A minibinder for the 8-oxo-dGTP diphosphatase of Burkholderia pseudomallei

The starting design is a 70-residue, three-helix minibinder that sits against the 8-oxo-dGTP diphosphatase of Burkholderia pseudomallei, mainly through its second and third helices. Nothing here is measured experimentally; structures and binding effects alike are computational predictions.

Target sequence: MSGEVTNAAAPAATGRKVTEVAVGVLVRPDGRYLLAQRLIGKPYEGYWEFPGGKLEAGESVEAALARELHEELGIAVTECHRWHMLEHDYPHAYVRLYFCKVTGWTGEPHSREGQAFVWQHLPVDVAPLLPAALPVLELLAREQGDAQQ

Starting design: SEEEKKEILKMLLELRDYFNRVKGKISKEEAEFLEEMISKMIEANMKNEADPWELYQLAEIALRQIEEGQ

Structure prediction before any mutation:
Amino acid sequence: MSGEVTNAAAPAATGRKVTEVAVGVLVRPDGRYLLAQRLIGKPYEGYWEFPGGKLEAGESVEAALARELHEELGIAVTECHRWHMLEHDYPHAYVRLYFCKVTGWTGEPHSREGQAFVWQHLPVDVAPLLPAALPVLELLAREQGDAQQ
Amino acid sequence: SEEEKKEILKMLLELRDYFNRVKGKISKEEAEFLEEMISKMIEANMKNEADPWELYQLAEIALRQIEEGQ
């Protein structure tokens, strides 16, 4: 296992390239979360994950996420807040994942790239899930319990 | 970048070499699936059809599946 999940600051001081990714946790007022299915033809097609993508040069996390969600879902994000960050230290790359809660948008989410989307209460009932989605779902479930309904 | 693509390719080829060494310890069905997934990752990298971060994550998943399948 080459990656190590941390919440620590990246080793940018070492000069190593850091790959930054924005991941969207879209939340409806009724508490449902959006999951996306990987496209036919892609590696691990049919697995479910949270939508998102890599930051472009000079792009903020929020701007990257808004761009990716517009490309994938056709929505214009109006309310987005950074929520959690994870880091992975692979032998050939350092990856930083920014999870943002998206609680406001205009437009109706729809598939612009051909993948399926579903709105899910916790616990989710779609399978199979990409393993990277599991820690996020666990954190969201803990928040539901802490919020005391 | 071309350098990032080259590093990812090296990682994927190392994964494939490892898989080929141990695939006899994995069920035929699982080995066929893993062989296909590794090949698809290599192809996606070479054609610039996947984000590099995506391939890092998927390679780790495949590695875990190889180890669990033994």
């Amino acid at each position: 296992m080459s990656g190590e999940v941390t919440n620590a600051a990246a080793p940018a001081a070492t000069g190593r390239k850091v790959t930054e990714v924005a991941v969207g946790v879209l939340v409806r007022p009724d508490g449902r979360y959006l999951l996306a299915q990987r496209l036919i033809g892609k590696p691990y097609e049919g697995y479910w994950e949270f939508p998102g993508g890599k930051l472009e040069a000079g792009e903020s996390v929020e701007a990257a996420l808004a761009r990716e969600l517009h490309e994938e879902l056709g929505i214009a994000v109006t309310e987005c807040h950074r929520w959690h960050m994870l880091e992975h230290d692979y032998p050939h790359a350092y990856v930083r994942l920014y999870f943002c809660k998206v609680t406001g948008w205009t437009g109706e989410p729809h598939s612009r790239e051909g993948q399926a989307f579903v709105w899910q209460h916790l616990p989710v009932d779609v399978a199979p899930l990409l393993p990277a989605a599991l820690p996020v779902l666990e954190l969201l479930a803990r928040e539901q319990g802490d919020a005391q309904q | 970048s071309e350098e990032e693509k080259k590093e990812i390719l090296k990682m994927l080829l190392e994964l494939r070499d490892y898989f080929n060494r141990v695939k006899g310890k994995i069920s035929k069905e699982e080995a066929e699936f893993l062989e296909e997934m590794i090949s698809k990752m290599i192809e996606a990298n070479m054609k610039n059809e996947a984000d590099p971060w995506e391939l890092y994550q998927l390679a780790e998943i495949a590695l875990r599946q190889i180890e669990e399948g033994q």

Target residues are always identified as such, and all others belong to the binder. Helix 2 lays Phe33, Met37, Lys40 and Met41 along the target loop bearing Pro43 and Tyr44, which helix 3 also meets through Leu58, Ile61, Ala62 and Gln65. Elsewhere on helix 3, Trp53 rests on target Val21 and Leu97, Tyr56 and Glu60 meet target Tyr90, and Glu54 forms a salt bridge with target Arg38. From helix 1, Glu4 pairs with target Lys17 and Lys54.

Each candidate is made from the best design so far, and its mutations are carried forward only if it ranks higher.

1. The first candidate carries Met37→Asn, in helix 2, where methionine lies against target Pro43 and Tyr44. If this mutation goes ahead, the starting design is predicted to be far outperformed as a binder. Asn37 stays against target Tyr44 and hydrogen-bonds to its backbone, while Trp53 gains contact with target Val95. The short amide probably fixes the loop more precisely than a flexible methionine can. Asn37 is carried forward.

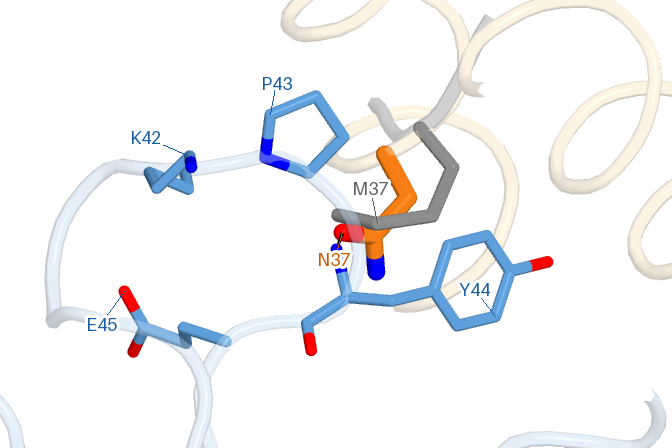
Met37→Asn beside target Lys42, Pro43, Tyr44 and Glu45, with the old side chain gray, the new one orange and target residues blue. Here and below, any dashes link polar atoms that lie close in one sampled model; the description keeps to bonds found in a majority of the models.

2. Asp51→Ala changes a residue in the loop before helix 3 that only grazes target Lys54. The mutation is expected to weaken binding greatly. The candidate cannot be placed reliably on the target, so contacts offer no explanation. The aspartate may attract the lysine or stabilize the start of helix 3, a common role for this side chain.

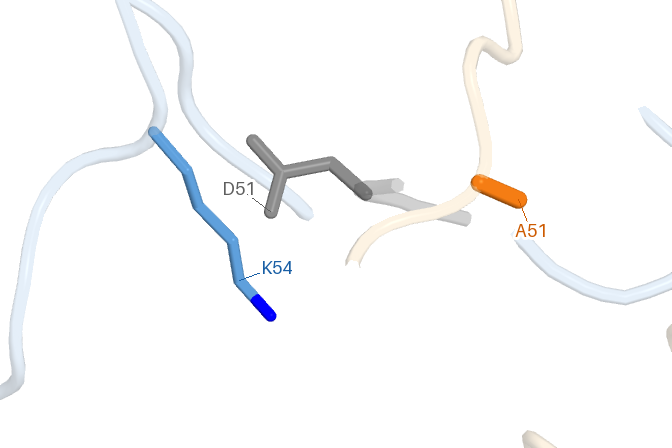
Asp51→Ala near target Lys54, with the candidate laid onto the earlier design's pose.

3. Tyr56→Val replaces a helix 3 ring that rests on target Tyr90, His92 and Ala93. Relative to the best design so far, the modelled association is about the same. Valine still meets target Tyr90 and Ala93, although it misses target His92, and Ala44 loses contact with target Pro43. A smaller nonpolar group appears sufficient but brings no advantage, so Tyr56 stays.

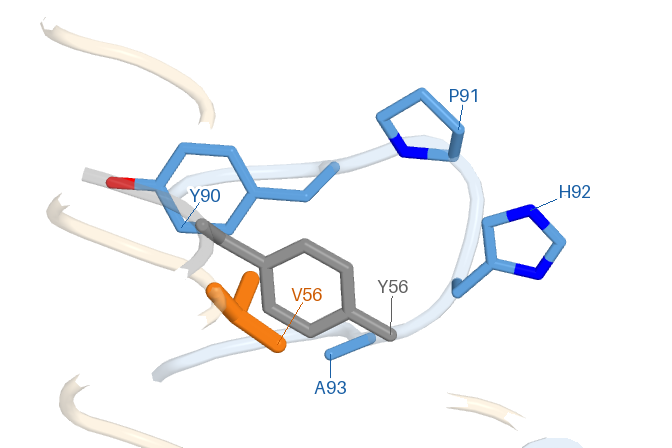
Tyr56→Val beside target Tyr90, Pro91, His92 and Ala93.

4. This candidate combines Glu7→Val in helix 1 with Leu34→Ser in helix 2. Glu7 lies against target His92 and hydrogen-bonds to it, while Leu34 just brushes target Tyr44. If both go ahead, the best design so far is predicted to remain much the better binder. No dependable bound arrangement emerges. Losing the hydrogen bond or loosening the binder's own hydrophobic packing could be responsible, and the two mutations cannot be separated.

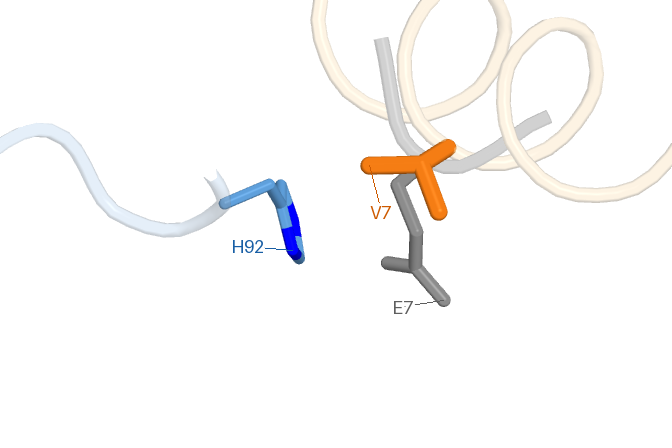
Glu7→Val near target His92, superimposed on the earlier design's pose.

5. Ile61→Leu alters a helix 3 residue that touches target Tyr44 and Pro131. The mutation is expected to improve binding. Leucine keeps both partners and adds target Tyr47, and nearby Gln57 settles against target Leu130, Pro131 and Ala132. Moving the branch point one carbon outward seems to let the helix fit more closely with no change in side-chain size. Leu61 is carried forward.

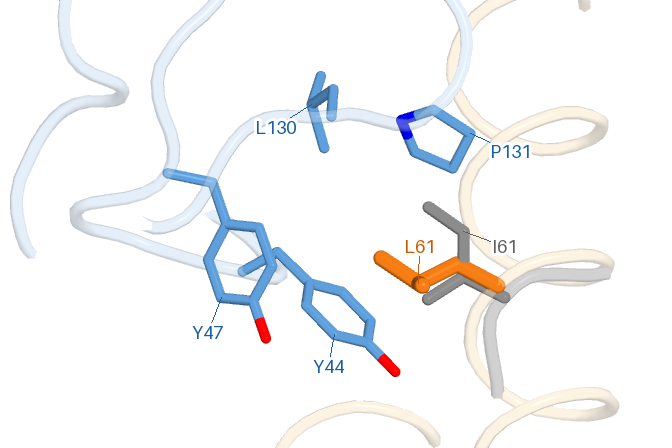
Ile61→Leu among target Tyr44, Tyr47, Leu130 and Pro131.

6. Ala44→Val in helix 2 comes with Ala62→Met in helix 3. The alanines make only glancing contact with target Pro43 and Tyr44, respectively. Relative to the best design so far, the pair weakens the predicted association. Each larger side chain now rests against its target neighbor, so the added contact does not explain the result. One or both may crowd the fit, and the alanines remain.

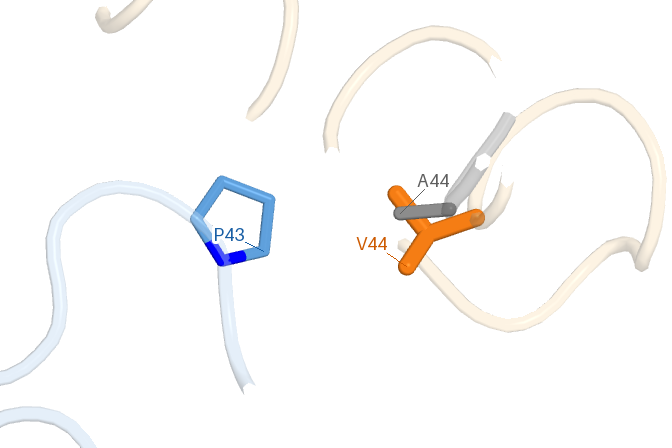
Ala44→Val beside target Pro43.

7. Leu15→Phe is paired with Tyr56→Arg. Leu15, in helix 1, scarcely reaches target Met1, whereas Tyr56 lies on target Tyr90, His92 and Ala93. With these mutations, the candidate is predicted to fall far behind the best design so far. Phe15 finds no lasting partner on the target, Arg56 keeps target Tyr90 and His92 but loses target Ala93, and Glu54 loses its packing against target Arg38. A charge on a largely nonpolar patch or extra bulk in helix 1 could each contribute.

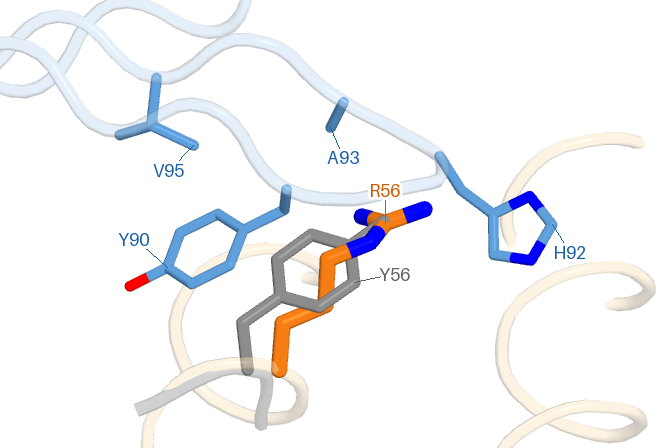
Tyr56→Arg beside target Tyr90, His92, Ala93 and Val95.

8. Glu36→Lys reverses the charge of a helix 2 residue that has no persistent contact with the target. The mutation is expected to leave binding essentially as it is. Lys36 skims target Glu45, and Trp53 loses a contact with target Tyr90. So marginal a meeting of opposite charges is probably worth little in water. Glu36 is retained.

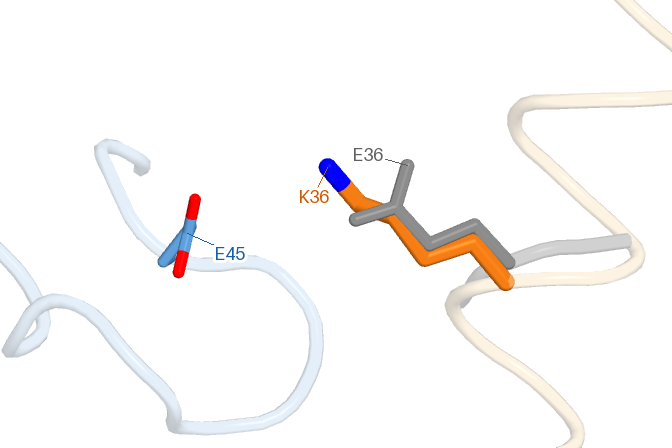
Glu36→Lys near target Glu45.

9. Leu15→Ile changes the helix 1 residue that lightly touches target Met1. Relative to the best design so far, it does not appreciably alter the computed association. Isoleucine makes no regular contact with the target, which suggests that the touch on the target's amino terminus matters little. Leu15 stays.

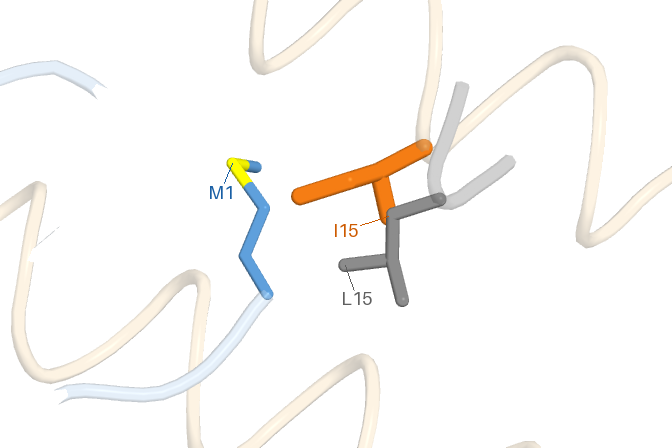
Leu15→Ile near target Met1.

10. Met41→Leu exchanges a helix 2 side chain that sits on target Pro43. If it goes ahead, the best design so far is predicted to be roughly matched as a binder. Leucine sits on the same proline, though Gln57 loses contact with target Ala132. A nonpolar side chain of similar size apparently does the same job, and Met41 is kept.

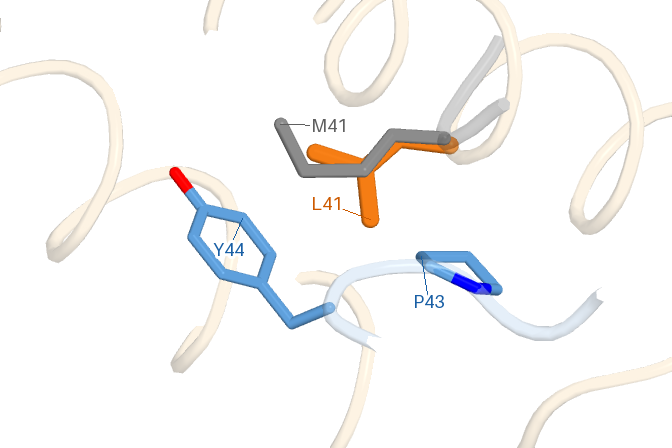
Met41→Leu beside target Pro43 and Tyr44.

11. Glu43→Ile replaces a helix 2 residue with no sustained target contact. The mutation is expected to weaken binding greatly. Isoleucine does not engage the target either, but Lys40 loses contact with target Gly41, and Gln57 with target Ala132. No direct contact accounts for the effect. A β-branched, nonpolar residue might disturb the helix or its seating in the bundle.

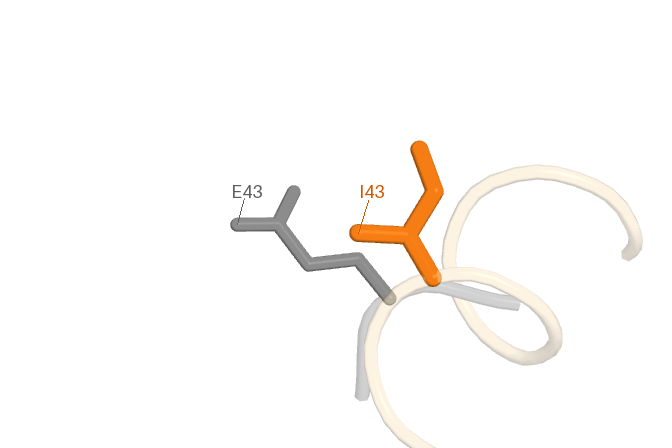
Glu43→Ile, with no target residue close enough to be drawn.

12. Met41→Gln puts an amide where methionine meets target Pro43. Relative to the best design so far, it sharply weakens the predicted association. The model finds no convincing placement for this candidate. Glutamine is about as long as methionine and leucine is tolerated, so polarity is the likely problem against the proline's hydrocarbon ring.

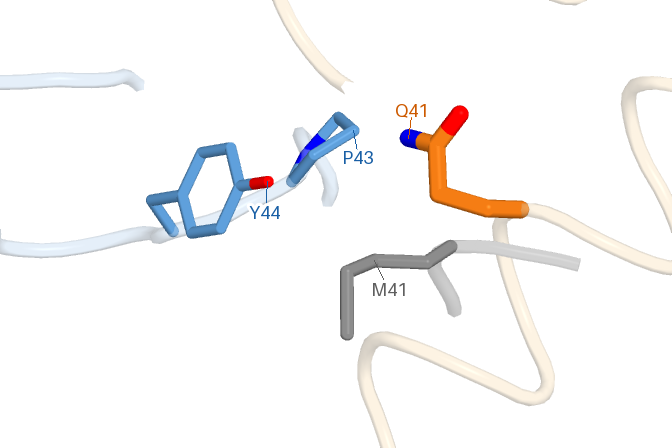
Met41→Gln beside target Pro43 and Tyr44.

13. Glu7→Gly accompanies Asn37→Leu. Glu7 now only brushes target His92, while Asn37 lies against target Tyr44 and bonds to its backbone. If both go ahead, the best design so far is predicted to be the better binder by a wide margin. The candidate's position on the target is uncertain. Leucine's side chain cannot make the hydrogen bond, a loss consistent with the first candidate's result, but glycine may also destabilize helix 1.

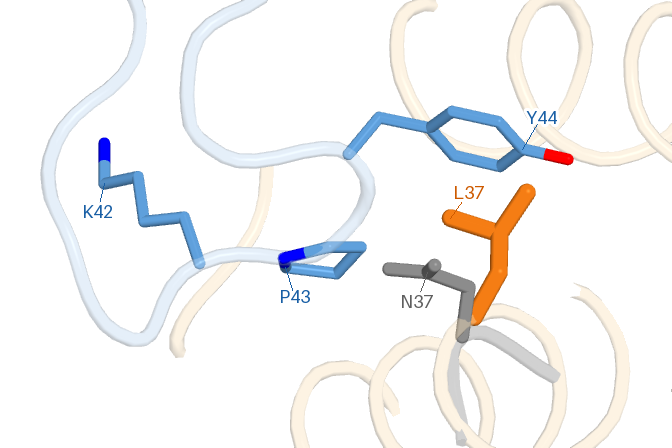
Asn37→Leu near target Lys42, Pro43 and Tyr44, laid onto the earlier design's pose.

14. Gln65→Ile alters a residue late in helix 3 that leans on target Tyr44 and hydrogen-bonds to both it and target Tyr47. The mutation is expected to weaken binding severely. Isoleucine hardly reaches target Tyr44. Farther away, Glu4 loses its salt bridge to target Lys17, Lys40 leaves target Gly41, and Tyr56 leaves target His92. The glutamine's hydrogen bonds may help orient the whole binder.

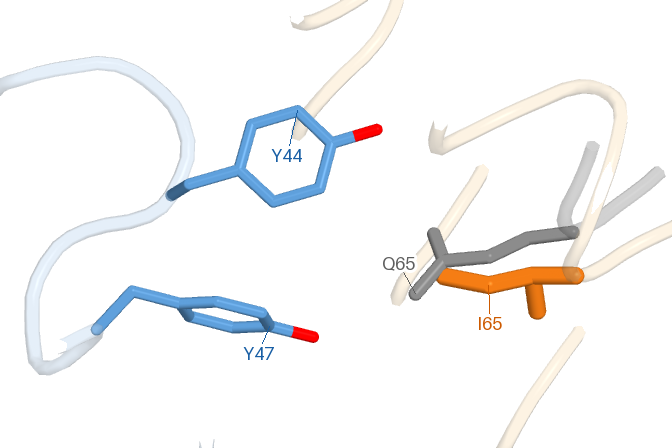
Gln65→Ile beside target Tyr44 and Tyr47.

15. Gln65→Leu replaces the same partner of target Tyr44 and Tyr47. Relative to the best design so far, it greatly weakens the modelled association, and no trustworthy complex is obtained. Leucine suits helices well, so the similar outcomes with leucine and isoleucine point to the missing amide more than to side-chain shape.

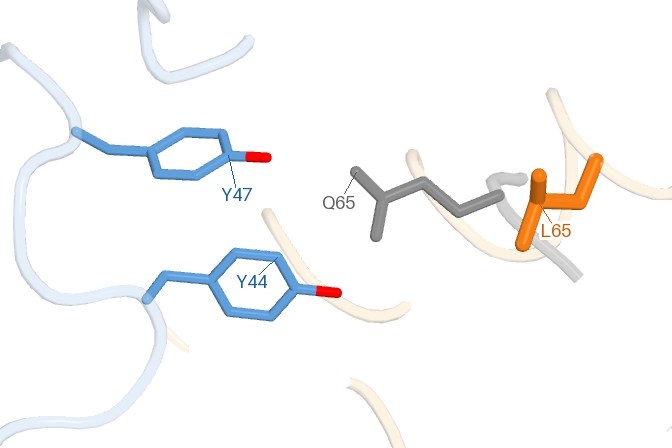
Gln65→Leu near target Tyr44 and Tyr47, superimposed on the earlier design's pose.

16. Glu54→Tyr changes the helix 3 residue that lies along target Arg38 and forms a salt bridge with it. If it goes ahead, the best design so far is predicted to remain the better binder. Tyrosine touches target Arg38, Glu49 and Leu130 and hydrogen-bonds to that glutamate, while Tyr56 loses target His92. The wider contact apparently fails to repay the lost charge pair.

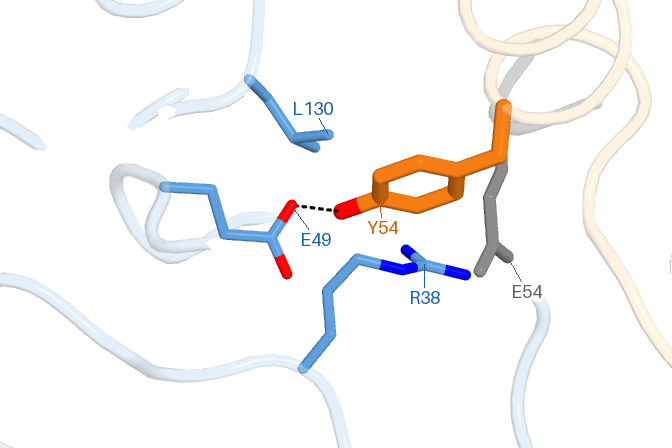
Glu54→Tyr among target Arg38, Glu49 and Leu130.

17. Met41→Ala shortens the side chain resting on target Pro43. The mutation is expected to weaken binding greatly, and the candidate has no well-defined place on the target. A methyl group is probably too small to cover the proline. Taken with leucine and glutamine, this suggests that the position needs both bulk and nonpolar character.

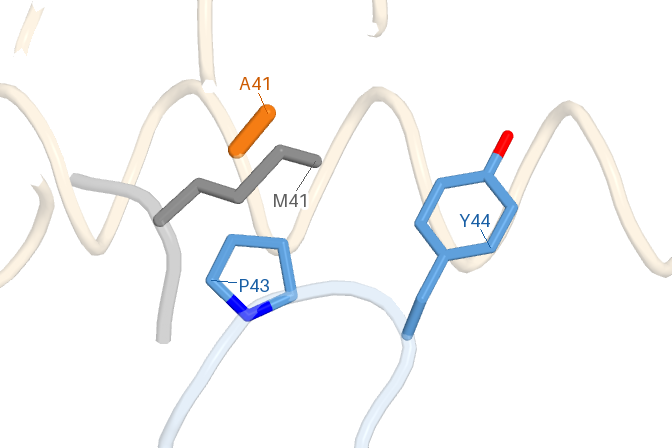
Met41→Ala near target Pro43 and Tyr44, laid onto the earlier design's pose.

18. Glu60→Asp shortens an acidic side chain in helix 3, which in the best design so far touches target Ser2. Relative to that design, the mutation strengthens the predicted association. Asp60 rests on target Tyr90 instead, although Asp51 comes near the like charge of target Glu68. The shorter side chain may fit better against the tyrosine than the longer one does against the target's presumably mobile terminus. Asp60 is carried forward.

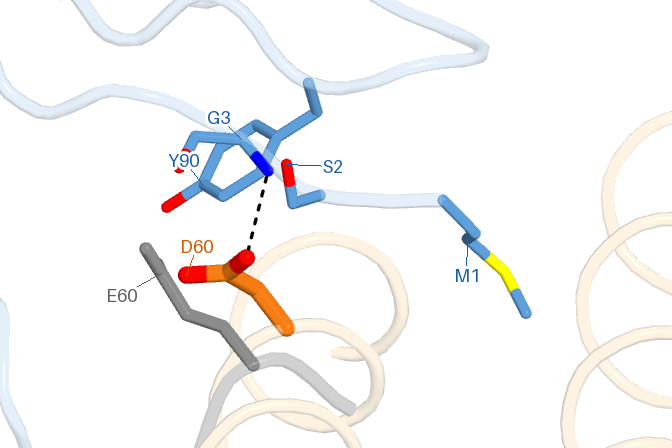
Glu60→Asp with target Met1, Ser2, Gly3 and Tyr90.

19. Lys40→Leu is combined with Pro52→Ser. Lys40, in helix 2, lies on target Gly41 and Pro43 and forms a salt bridge with target Glu45; Pro52, at the start of helix 3, grazes target Lys54. If both go ahead, the best design so far is predicted to be outperformed. Leu40 keeps only the contact with target Pro43, and Ser52 hydrogen-bonds to target Lys54. Nonpolar cover for the proline, the new hydrogen bond or both may outweigh the lost salt bridge. Both mutations are kept.

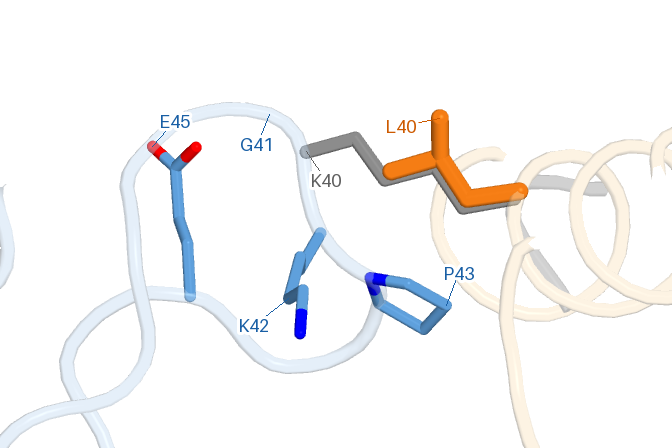
Lys40→Leu beside target Gly41, Lys42, Pro43 and Glu45.

The best design overall is this last candidate, which carries Met37→Asn, Lys40→Leu, Pro52→Ser, Glu60→Asp and Ile61→Leu. It is predicted to bind far better than the starting design, and its interface is modelled with confidence.

Final design: SEEEKKEILKMLLELRDYFNRVKGKISKEEAEFLEENISLMIEANMKNEADSWELYQLADLALRQIEEGQ

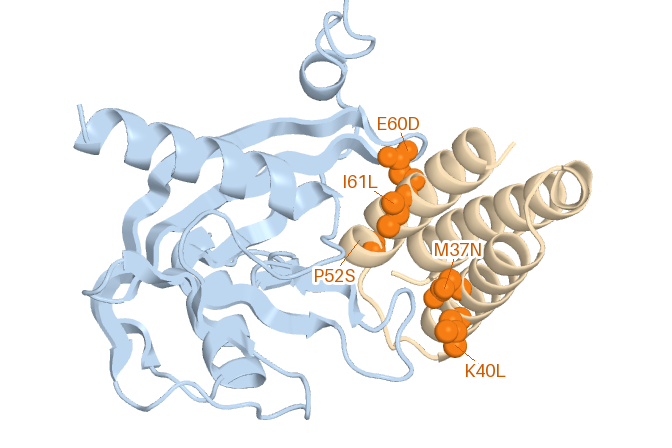
The whole final complex, with the target pale blue, the binder pale orange and the side chains that differ from the start as orange spheres.

The predictions favor a binder that grips the target's Pro43–Tyr44 loop with both hydrogen bonds and nonpolar packing. Asparagine at binder position 37 bonds to the loop backbone, and glutamine at 65 bonds to target Tyr44 and Tyr47. Position 41 needs a sizeable nonpolar side chain, methionine or leucine, against target Pro43. At 61, leucine is preferred to isoleucine between the target's two tyrosines and its Pro131.

Beyond that loop, the predictions favor glutamate at 54 opposite target Arg38, aspartate at 51 beside target Lys54, and aspartate at 60 against target Tyr90. Leu40 and Ser52 are favored as a pair, and position 56 accepts tyrosine or valine. In the final model, Trp53 covers a hydrophobic patch that includes target Val21, Val95 and Leu97, and Gln57 lies along target Leu130 to Ala132, though neither position is varied here.

The predictions disfavor aliphatic replacements for Gln65, a small or polar residue at 41, alanine at 51 and tyrosine at 54. They also argue against enlarging Ala44 and Ala62 together, even though that adds contact, and against replacing Glu43 with isoleucine, even though neither side chain engages the target.